Client: What surface does my minibinder cover on this bacterial VRR-NUC domain-containing protein?

Target: MNDMAHLDSLTSGDLHEEPIFLVRGPTAIPKSPEIVRQQQFRNLMRAAAPSVMVFANANAGKRNPLLARKEGIRGGVFDMTVAWSERCIAFVEMKGFDKRGHAGELQQNQIDWGNSMHRLGFPVACFFDPVEAIDWLREVGCPIRNMR

Starting binder: HHHRNLTPAQRRRLRRRLRRVYRRALRRFRRRYRAAGRRMTPEDEDYYLTVFRAYTAPDDDDDDDEEEDELLVDRTVELMLRLFGVI

Predicted starting complex, target first:
């Protein structure tokens, strides 16, 4: 650990936490990109949960940290918001593989954001597999159709 | 939102590929479903088709790679087994 990395950690403020929300590891096959998995998730939700609102949060490129703070923009916001009747909201991060087959990882700002939302009592989770995300949403009360 | 501007010939090839994948996956799914003591109703078959279309709509290409077809079949069967509560 060099001095600049140490200083950056101190200026960021807090100790590095581990996720306190559900994180599921990568599914090995196929190794599709994050955007494909996000699209699969949204399409599956539209088919299996038509009463549920699902939308992606737009991510801007890199921002000046001081300007972002001045504007009230927080880093690490999860890509997907899921909302359903009677004030229920969950946050889902989808990860995928890059072209070299490397699995995406949660960044520290995503861990910090997810932990903050989890502490507020919101369902929060990270998945590689959109099917696992849907199963988890069902467990937290999301009205997903279940065919028998 | 991969290949939005497919030619008519490319669209026909994609539809043929997806029909093959659909039939292969459905056959394997039915075998597993029956082994679990269940039989698909017409409503189950409609839901299966609806979910299949949703799952395969984010297409990345129209190629005829048999290996990729087998991967898609495997993932489709797993998806359906989970959604129908078999696994």
């Amino acid at each position: 650990m060099n001095d600049m990395a140490h200083l950056d950690s101190l200026t960021s403020g807090d100790l590095h936490e581990e996720p306190i929300f559900l994180v599921r590891g990568p599914t090995a096959i196929p190794k599709s990109p994050e955007i494909v998995r996000q699209q699969q998730f949204r399409n599956l939700m539209r088919a299996a949960a038509p009463s549920v609102m699902v939308f992606a949060n737009a991510n801007a490129g890199k921002r000046n940290p001081l300007l972002a703070r001045k504007e009230g923009i927080r880093g690490g916001v999860f890509d997907m918001t899921v909302a359903w009747s009677e004030r229920c909201i969950a946050f889902v991060e989808m990860k995928g593989f890059d072209k070299r087959g490397h699995a995406g990882e949660l960044q520290q700002n995503q861990i910090d954001w997810g932990n903050s939302m989890h502490r507020l009592g919101f369902p929060v989770a990270c998945f590689f597999d959109p099917v696992e995300a849907i199963d988890w949403l069902r467990e937290v009360g999301c009205p997903i159709r279940n065919m028998r | 939102h991969h290949h939005r501007n497919l030619t008519p010939a490319q669209r026909r090839r994609l539809r043929r590929r997806l029909r093959r994948v659909y039939r292969r996956a459905l056959r394997r799914f039915r075998r597993r479903y029956r082994a679990a003591g269940r039989r698909m109703t017409p409503e189950d078959e409609d839901y299966y088709l609806t979910v299949f279309r949703a799952y395969t709509a984010p297409d990345d290409d129209d190629d005829d790679d048999e290996e990729e077809d087998e991967l898609l079949v495997d993932r489709t069967v797993e998806l359906m087994l989970r959604l129908f509560g078999v696994i």

Consultant: It covers the target helix running through Val36, Gln40 and Leu44, the helix bearing Val131 and Asp135, and loops around Ile29 and Met147. Every structure and binding outcome here is computed, not measured.

Client: Classify the A54S, F84W mutant: affinity-enhancing, affinity-reducing or neutral?

Consultant: Predicted affinity-reducing. Binder Ala54 packs against target Asn43 and shares a backbone hydrogen bond with it, while binder Phe84 rests on target Met147. Both replacements add bulk, but the mutant cannot be placed reliably, so crowding is only a guess.

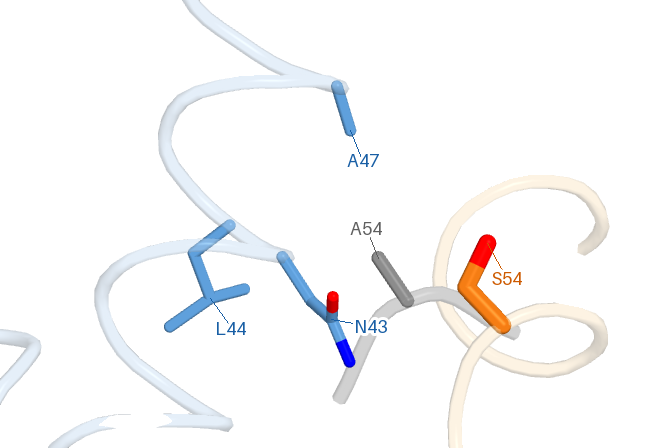
A54S, overlaid on the earlier pose near target Asn43, Leu44 and Ala47, with the old side chain gray, the new orange and target residues blue. In every panel, a dashed line is a polar contact in that particular model; a bond that most other predictions lack is treated as absent in the text.

Client: If we swap in R38K, E43N and F84A, does the binder hold on differently?

Consultant: Yes, it is predicted to lose hold, with no dependable pose. Lysine keeps binder position 38 positive, where arginine lies near target Arg148, and binder Glu43 has no steady partner. Alanine removes the ring that meets target Met147, a possible but unisolated cause.

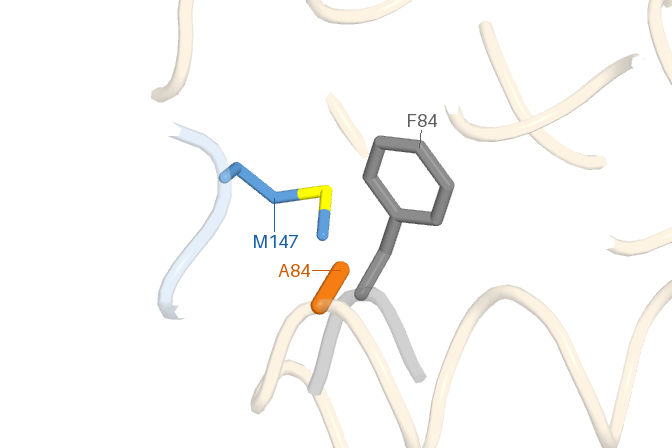
F84A beside target Met147.

Client: Explain what Y33N does to binding.

Consultant: It is predicted to impair binding, and its placement is uncertain. Tyr33, in the binder's first helix, only grazes target Arg148, so contacts hardly explain this.

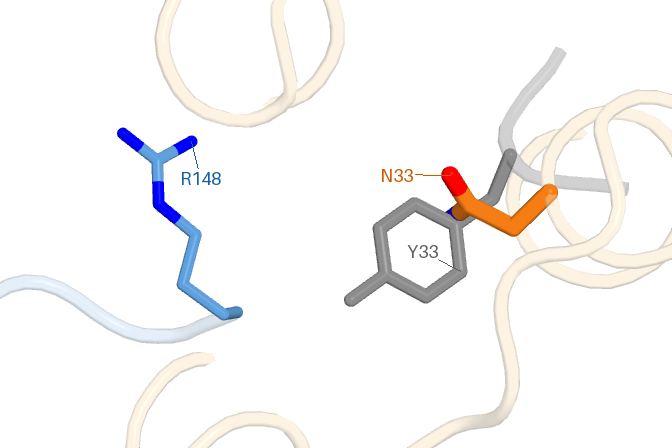
Y33N, overlaid on the earlier pose near target Arg148.

Client: How would you classify L71F with L83I?

Consultant: Affinity-reducing in the model. In the binder's third helix, Leu71 lies against target Ile29, and Leu83 brushes target Ile134, Arg138, Asn146 and Met147. Both stay hydrophobic but change shape; without a trustworthy pose, neither can be singled out.

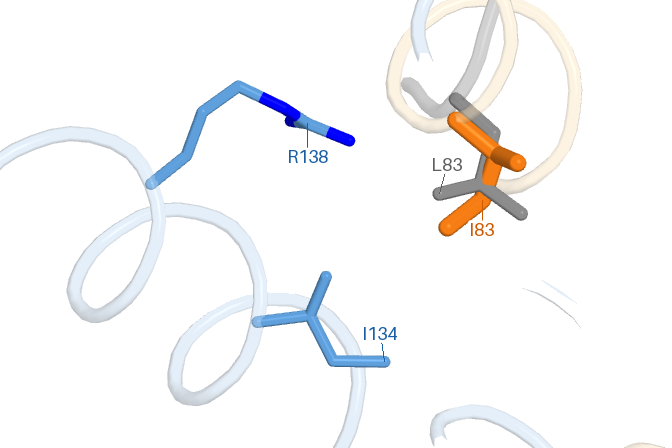
L83I near target Ile134 and Arg138.

Client: Do R75M and G85E change its hold?

Consultant: Yes, the expected hold weakens, and no clear pose emerges. Binder Arg75 packs on target Ile29 and forms a salt bridge with target Asp129, which uncharged methionine cannot do. That may matter, though the replacement at binder Gly85, which lacks a steady partner, could contribute.

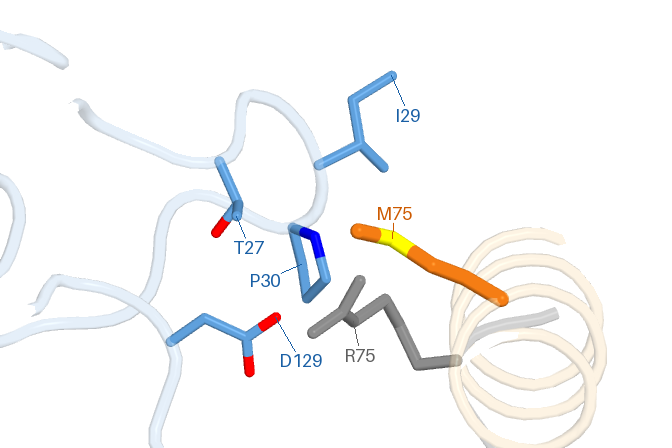
R75M, overlaid on the earlier pose near target Ile29, Pro30 and Asp129.

Client: What do Y55L, R75Y and F84Y do?

Consultant: They impair predicted binding and leave the pose unresolved. The binder gives up the ring against target Leu44 and the charge facing target Asp129, and adds a hydroxyl to the ring by target Met147. Any could be responsible.

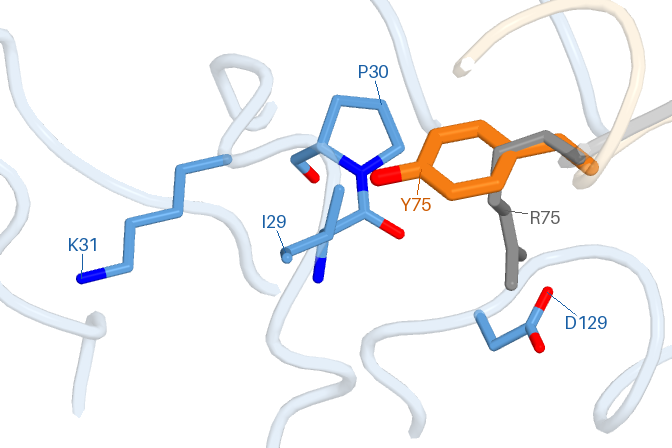
R75Y, overlaid on the earlier pose near target Ile29, Pro30 and Asp129.

Client: Where does D59L fall?

Consultant: Strongly affinity-enhancing, by prediction, so it becomes the incumbent. Asp59, in a binder loop, makes no steady contact, whereas leucine lightly touches target Val36 and Gln40. That is little contact for so large a gain; shedding a charge beside hydrophobic Val36 may also help.

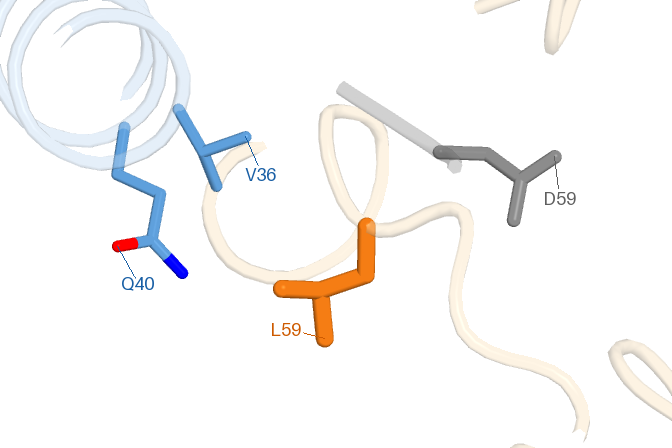
D59L near target Val36 and Gln40.

Client: If we add E68Q, does it hold differently?

Consultant: Not really; the predicted hold is about the same, and the incumbent stays. Binder Glu68 leans on target Pro30, while glutamine just skims Pro30 and Lys31. Binder Tyr47 gains packing on target Ala48. The charge at 68 seems dispensable.

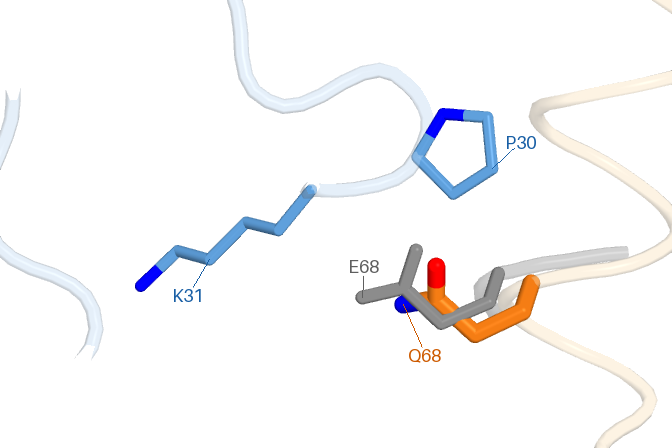
E68Q near target Pro30 and Lys31.

Client: Explain the effect of R38G with D61S.

Consultant: They enhance modelled binding and join the incumbent. Binder Arg38 presses against target Arg148, positive against positive, and glycine ends that contact. Relieved repulsion is plausible, but the share of D61S, with no steady contact before or after, is unknown.

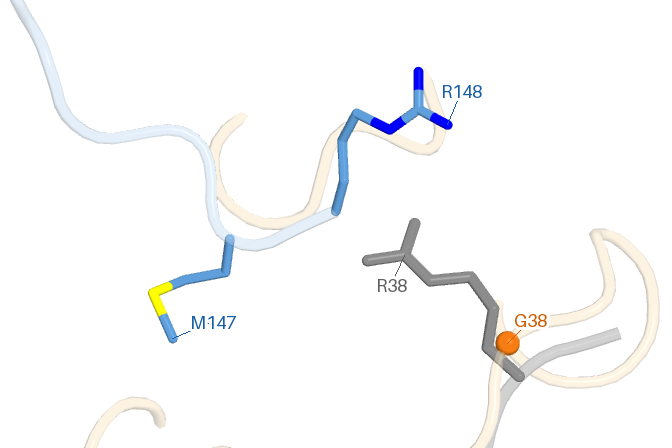
R38G near target Met147 and Arg148.

Client: Classify E68Y.

Consultant: Predicted neutral, so it is not kept. In this incumbent, binder Glu68 hydrogen-bonds to the backbone of target Lys31; tyrosine packs on target Pro30 instead. As with glutamine, the position appears tolerant.

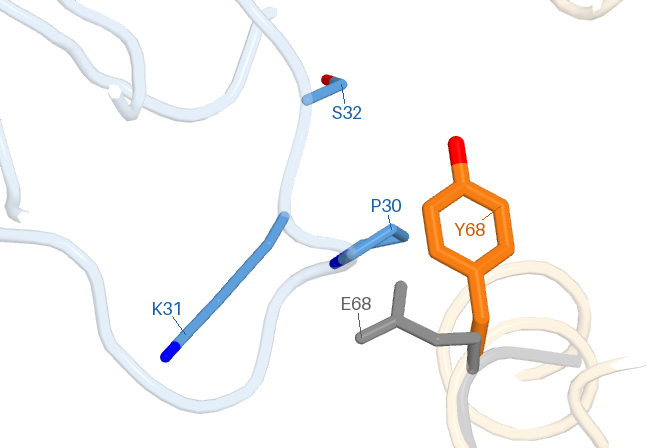
E68Y near target Pro30, Lys31 and Ser32.

Client: With D69N, R82I and I87Y, is the hold any different?

Consultant: Yes, it is predicted to hold better, and all three carry forward. Binder Ile82 keeps arginine's packing on target Asp135 but loses its salt bridge there and its backbone hydrogen bond with target Arg138. Binder Tyr87 now lies against Arg138, where isoleucine had no steady contact; aromatic rings often pair well with arginine. Binder position 69 stays unengaged, and Glu68 loses its bond to target Lys31. The credit belongs to the set.

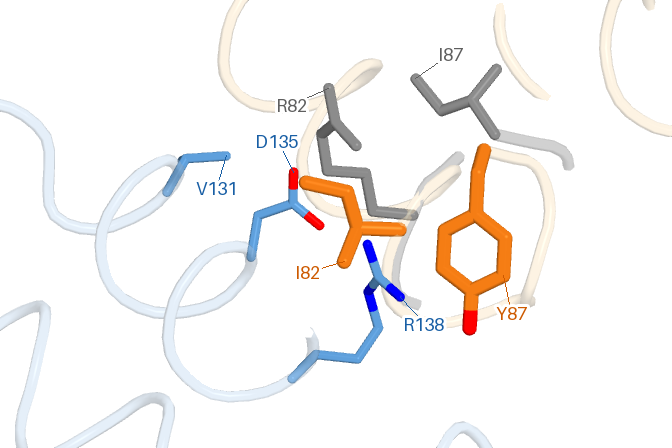
R82I and I87Y near target Val131, Asp135 and Arg138.

Client: What do E43A, V51A and I82A do to binding?

Consultant: They sharply impair predicted binding. Binder position 43 stays unengaged, and 51 still grazes target Leu44. Binder Ala82 makes a backbone hydrogen bond with target Arg138 but no longer packs on Asp135. Binder Ala54 gains target Leu44, yet binder Leu83 and Tyr87 lose target Ala48 and Arg138, respectively. The smaller side chains may loosen the fit around them.

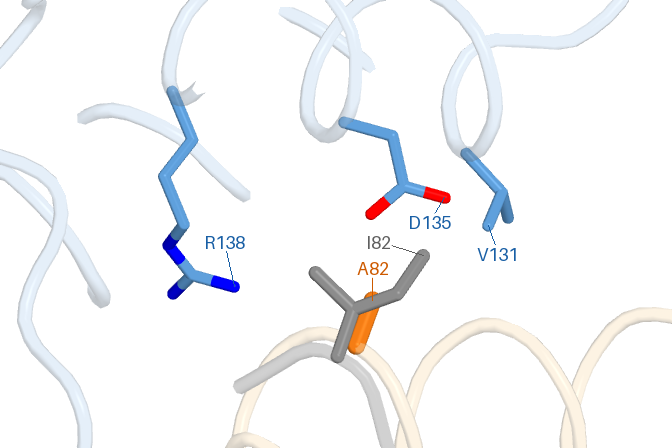
I82A near target Val131, Asp135 and Arg138.

Client: Which class fits Y47W, L72V and E78V?

Consultant: Strongly affinity-reducing in the prediction, with no reliable pose. Binder Tyr47 sits on target Asn146 and Met147, binder Leu72 skims target Pro30, and binder Glu78 meets target Val131. Tryptophan might be too large, or the valines might unsettle the third helix, since valine favors helices poorly.

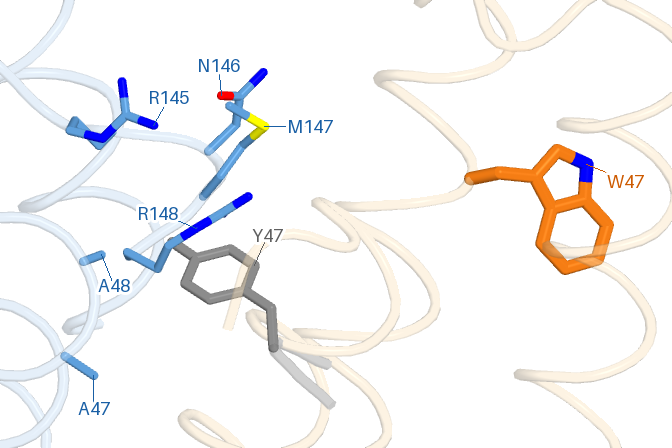
Y47W, overlaid on the earlier pose near target Ala48, Asn146 and Met147.

Client: If we swap in P58G, L59A and L71F, does its hold change?

Consultant: Yes, it is expected to lose much of its hold. Binder Pro58 nestles against target Val36, Gln39 and Gln40; Gly58 and Ala59 make no steady contact. Binder Phe71 reaches only target Ile29, where leucine also covers Ala28 and Pro30. Binder Glu67 picks up Ile29, but Arg75 loses it, and Ala54 loses its bond to target Asn43. Two patches erode together, and both may count.

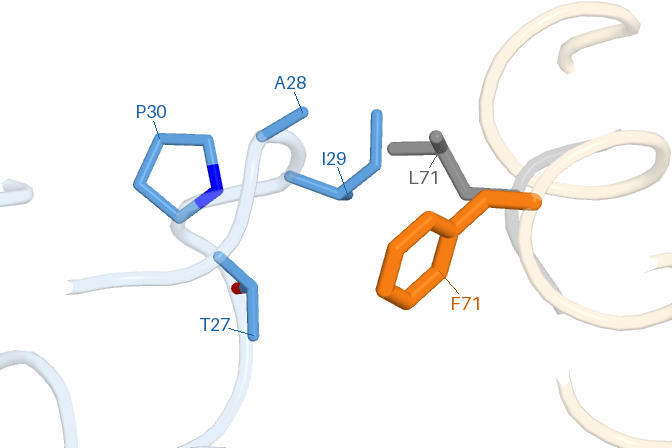
L71F near target Ala28, Ile29 and Pro30.

Client: Explain what R75T, L79Y and Y87H do.

Consultant: They greatly impair computed binding, and the pose is in doubt. Threonine cannot form the salt bridge to target Asp129, tyrosine may crowd binder Leu79's place against target Leu44 and Val131, and histidine offers target Arg138 a smaller ring. Their effects cannot be separated.

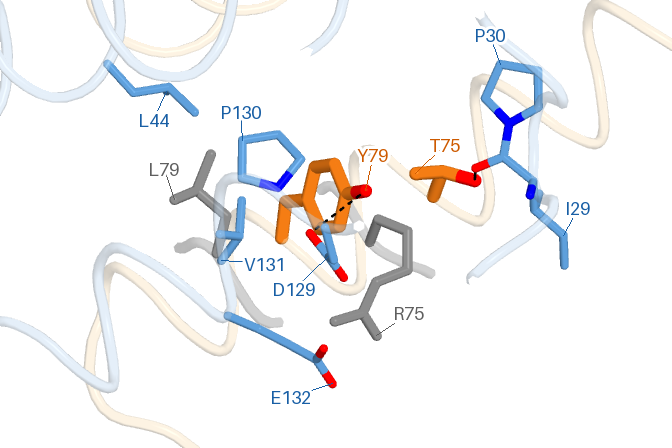
R75T and L79Y, overlaid near target Ile29, Leu44, Asp129 and Val131.

Client: Classify P58L with L59F.

Consultant: Predicted strongly affinity-reducing. Binder Leu58 keeps target Val36 and Gln39 but loses Gln40, and binder Phe59 brushes target Pro30 instead of Val36 and Gln40. Binder Ala54 loses its bond to target Asn43, while binder Tyr55 and Leu71 lose target Gln40 and Pro30, respectively. Extra bulk or the loss of proline's rigidity may shift the loop.

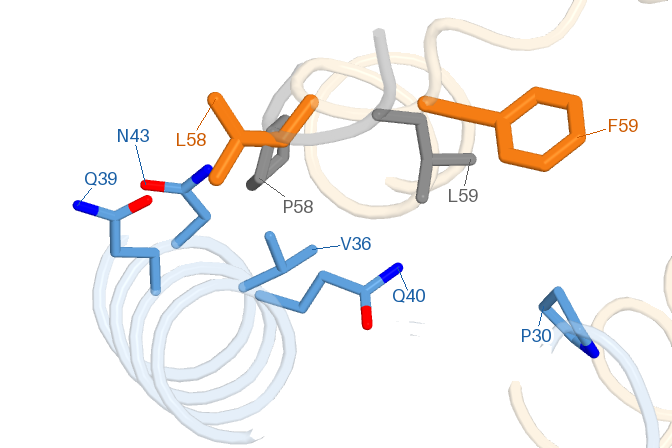
P58L and L59F near target Pro30, Val36, Gln39 and Gln40.

Client: Which design comes out best?

Consultant: The incumbent carrying R38G, D59L, D61S, D69N, R82I and I87Y. It has a confidently modelled interface and is predicted to bind far better than the start.

Its sequence is: HHHRNLTPAQRRRLRRRLRRVYRRALRRFRRRYRAAGGRMTPEDEDYYLTVFRAYTAPLDSDDDDEEENELLVDRTVELMLILFGVY

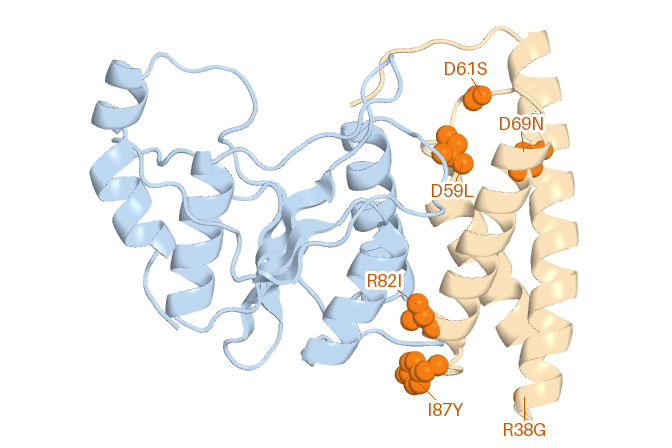
The final complex, with the target pale blue, the binder pale orange and side chains that differ from the start as orange spheres.

Client: So what does this target want from a binder?

Consultant: The predictions favor compact binder residues along the first target helix: Ala54 at Asn43, Pro58 at Val36, Gln39 and Gln40, and leucine over aspartate at 59, the only gain traced to one replacement. Binder Tyr55 and Leu79 cover target Leu44 and Val131, Leu71 covers the Ile29 loop, and Arg75 supplies a positive charge for target Asp129. Around these, binder Tyr47 meets target Met147, Glu78 meets Val131, Ile82 meets Asp135, Leu83 meets Ala48, and Tyr87 meets Arg138. Binder position 68 tolerates variety.

Mostly on evidence from combined replacements, the predictions favor avoiding positive charge near target Arg148, larger rings at binder positions 47, 71 and 79, and alanine at 82, and leaving binder Tyr33, Pro58, Arg75 and Phe84 in place.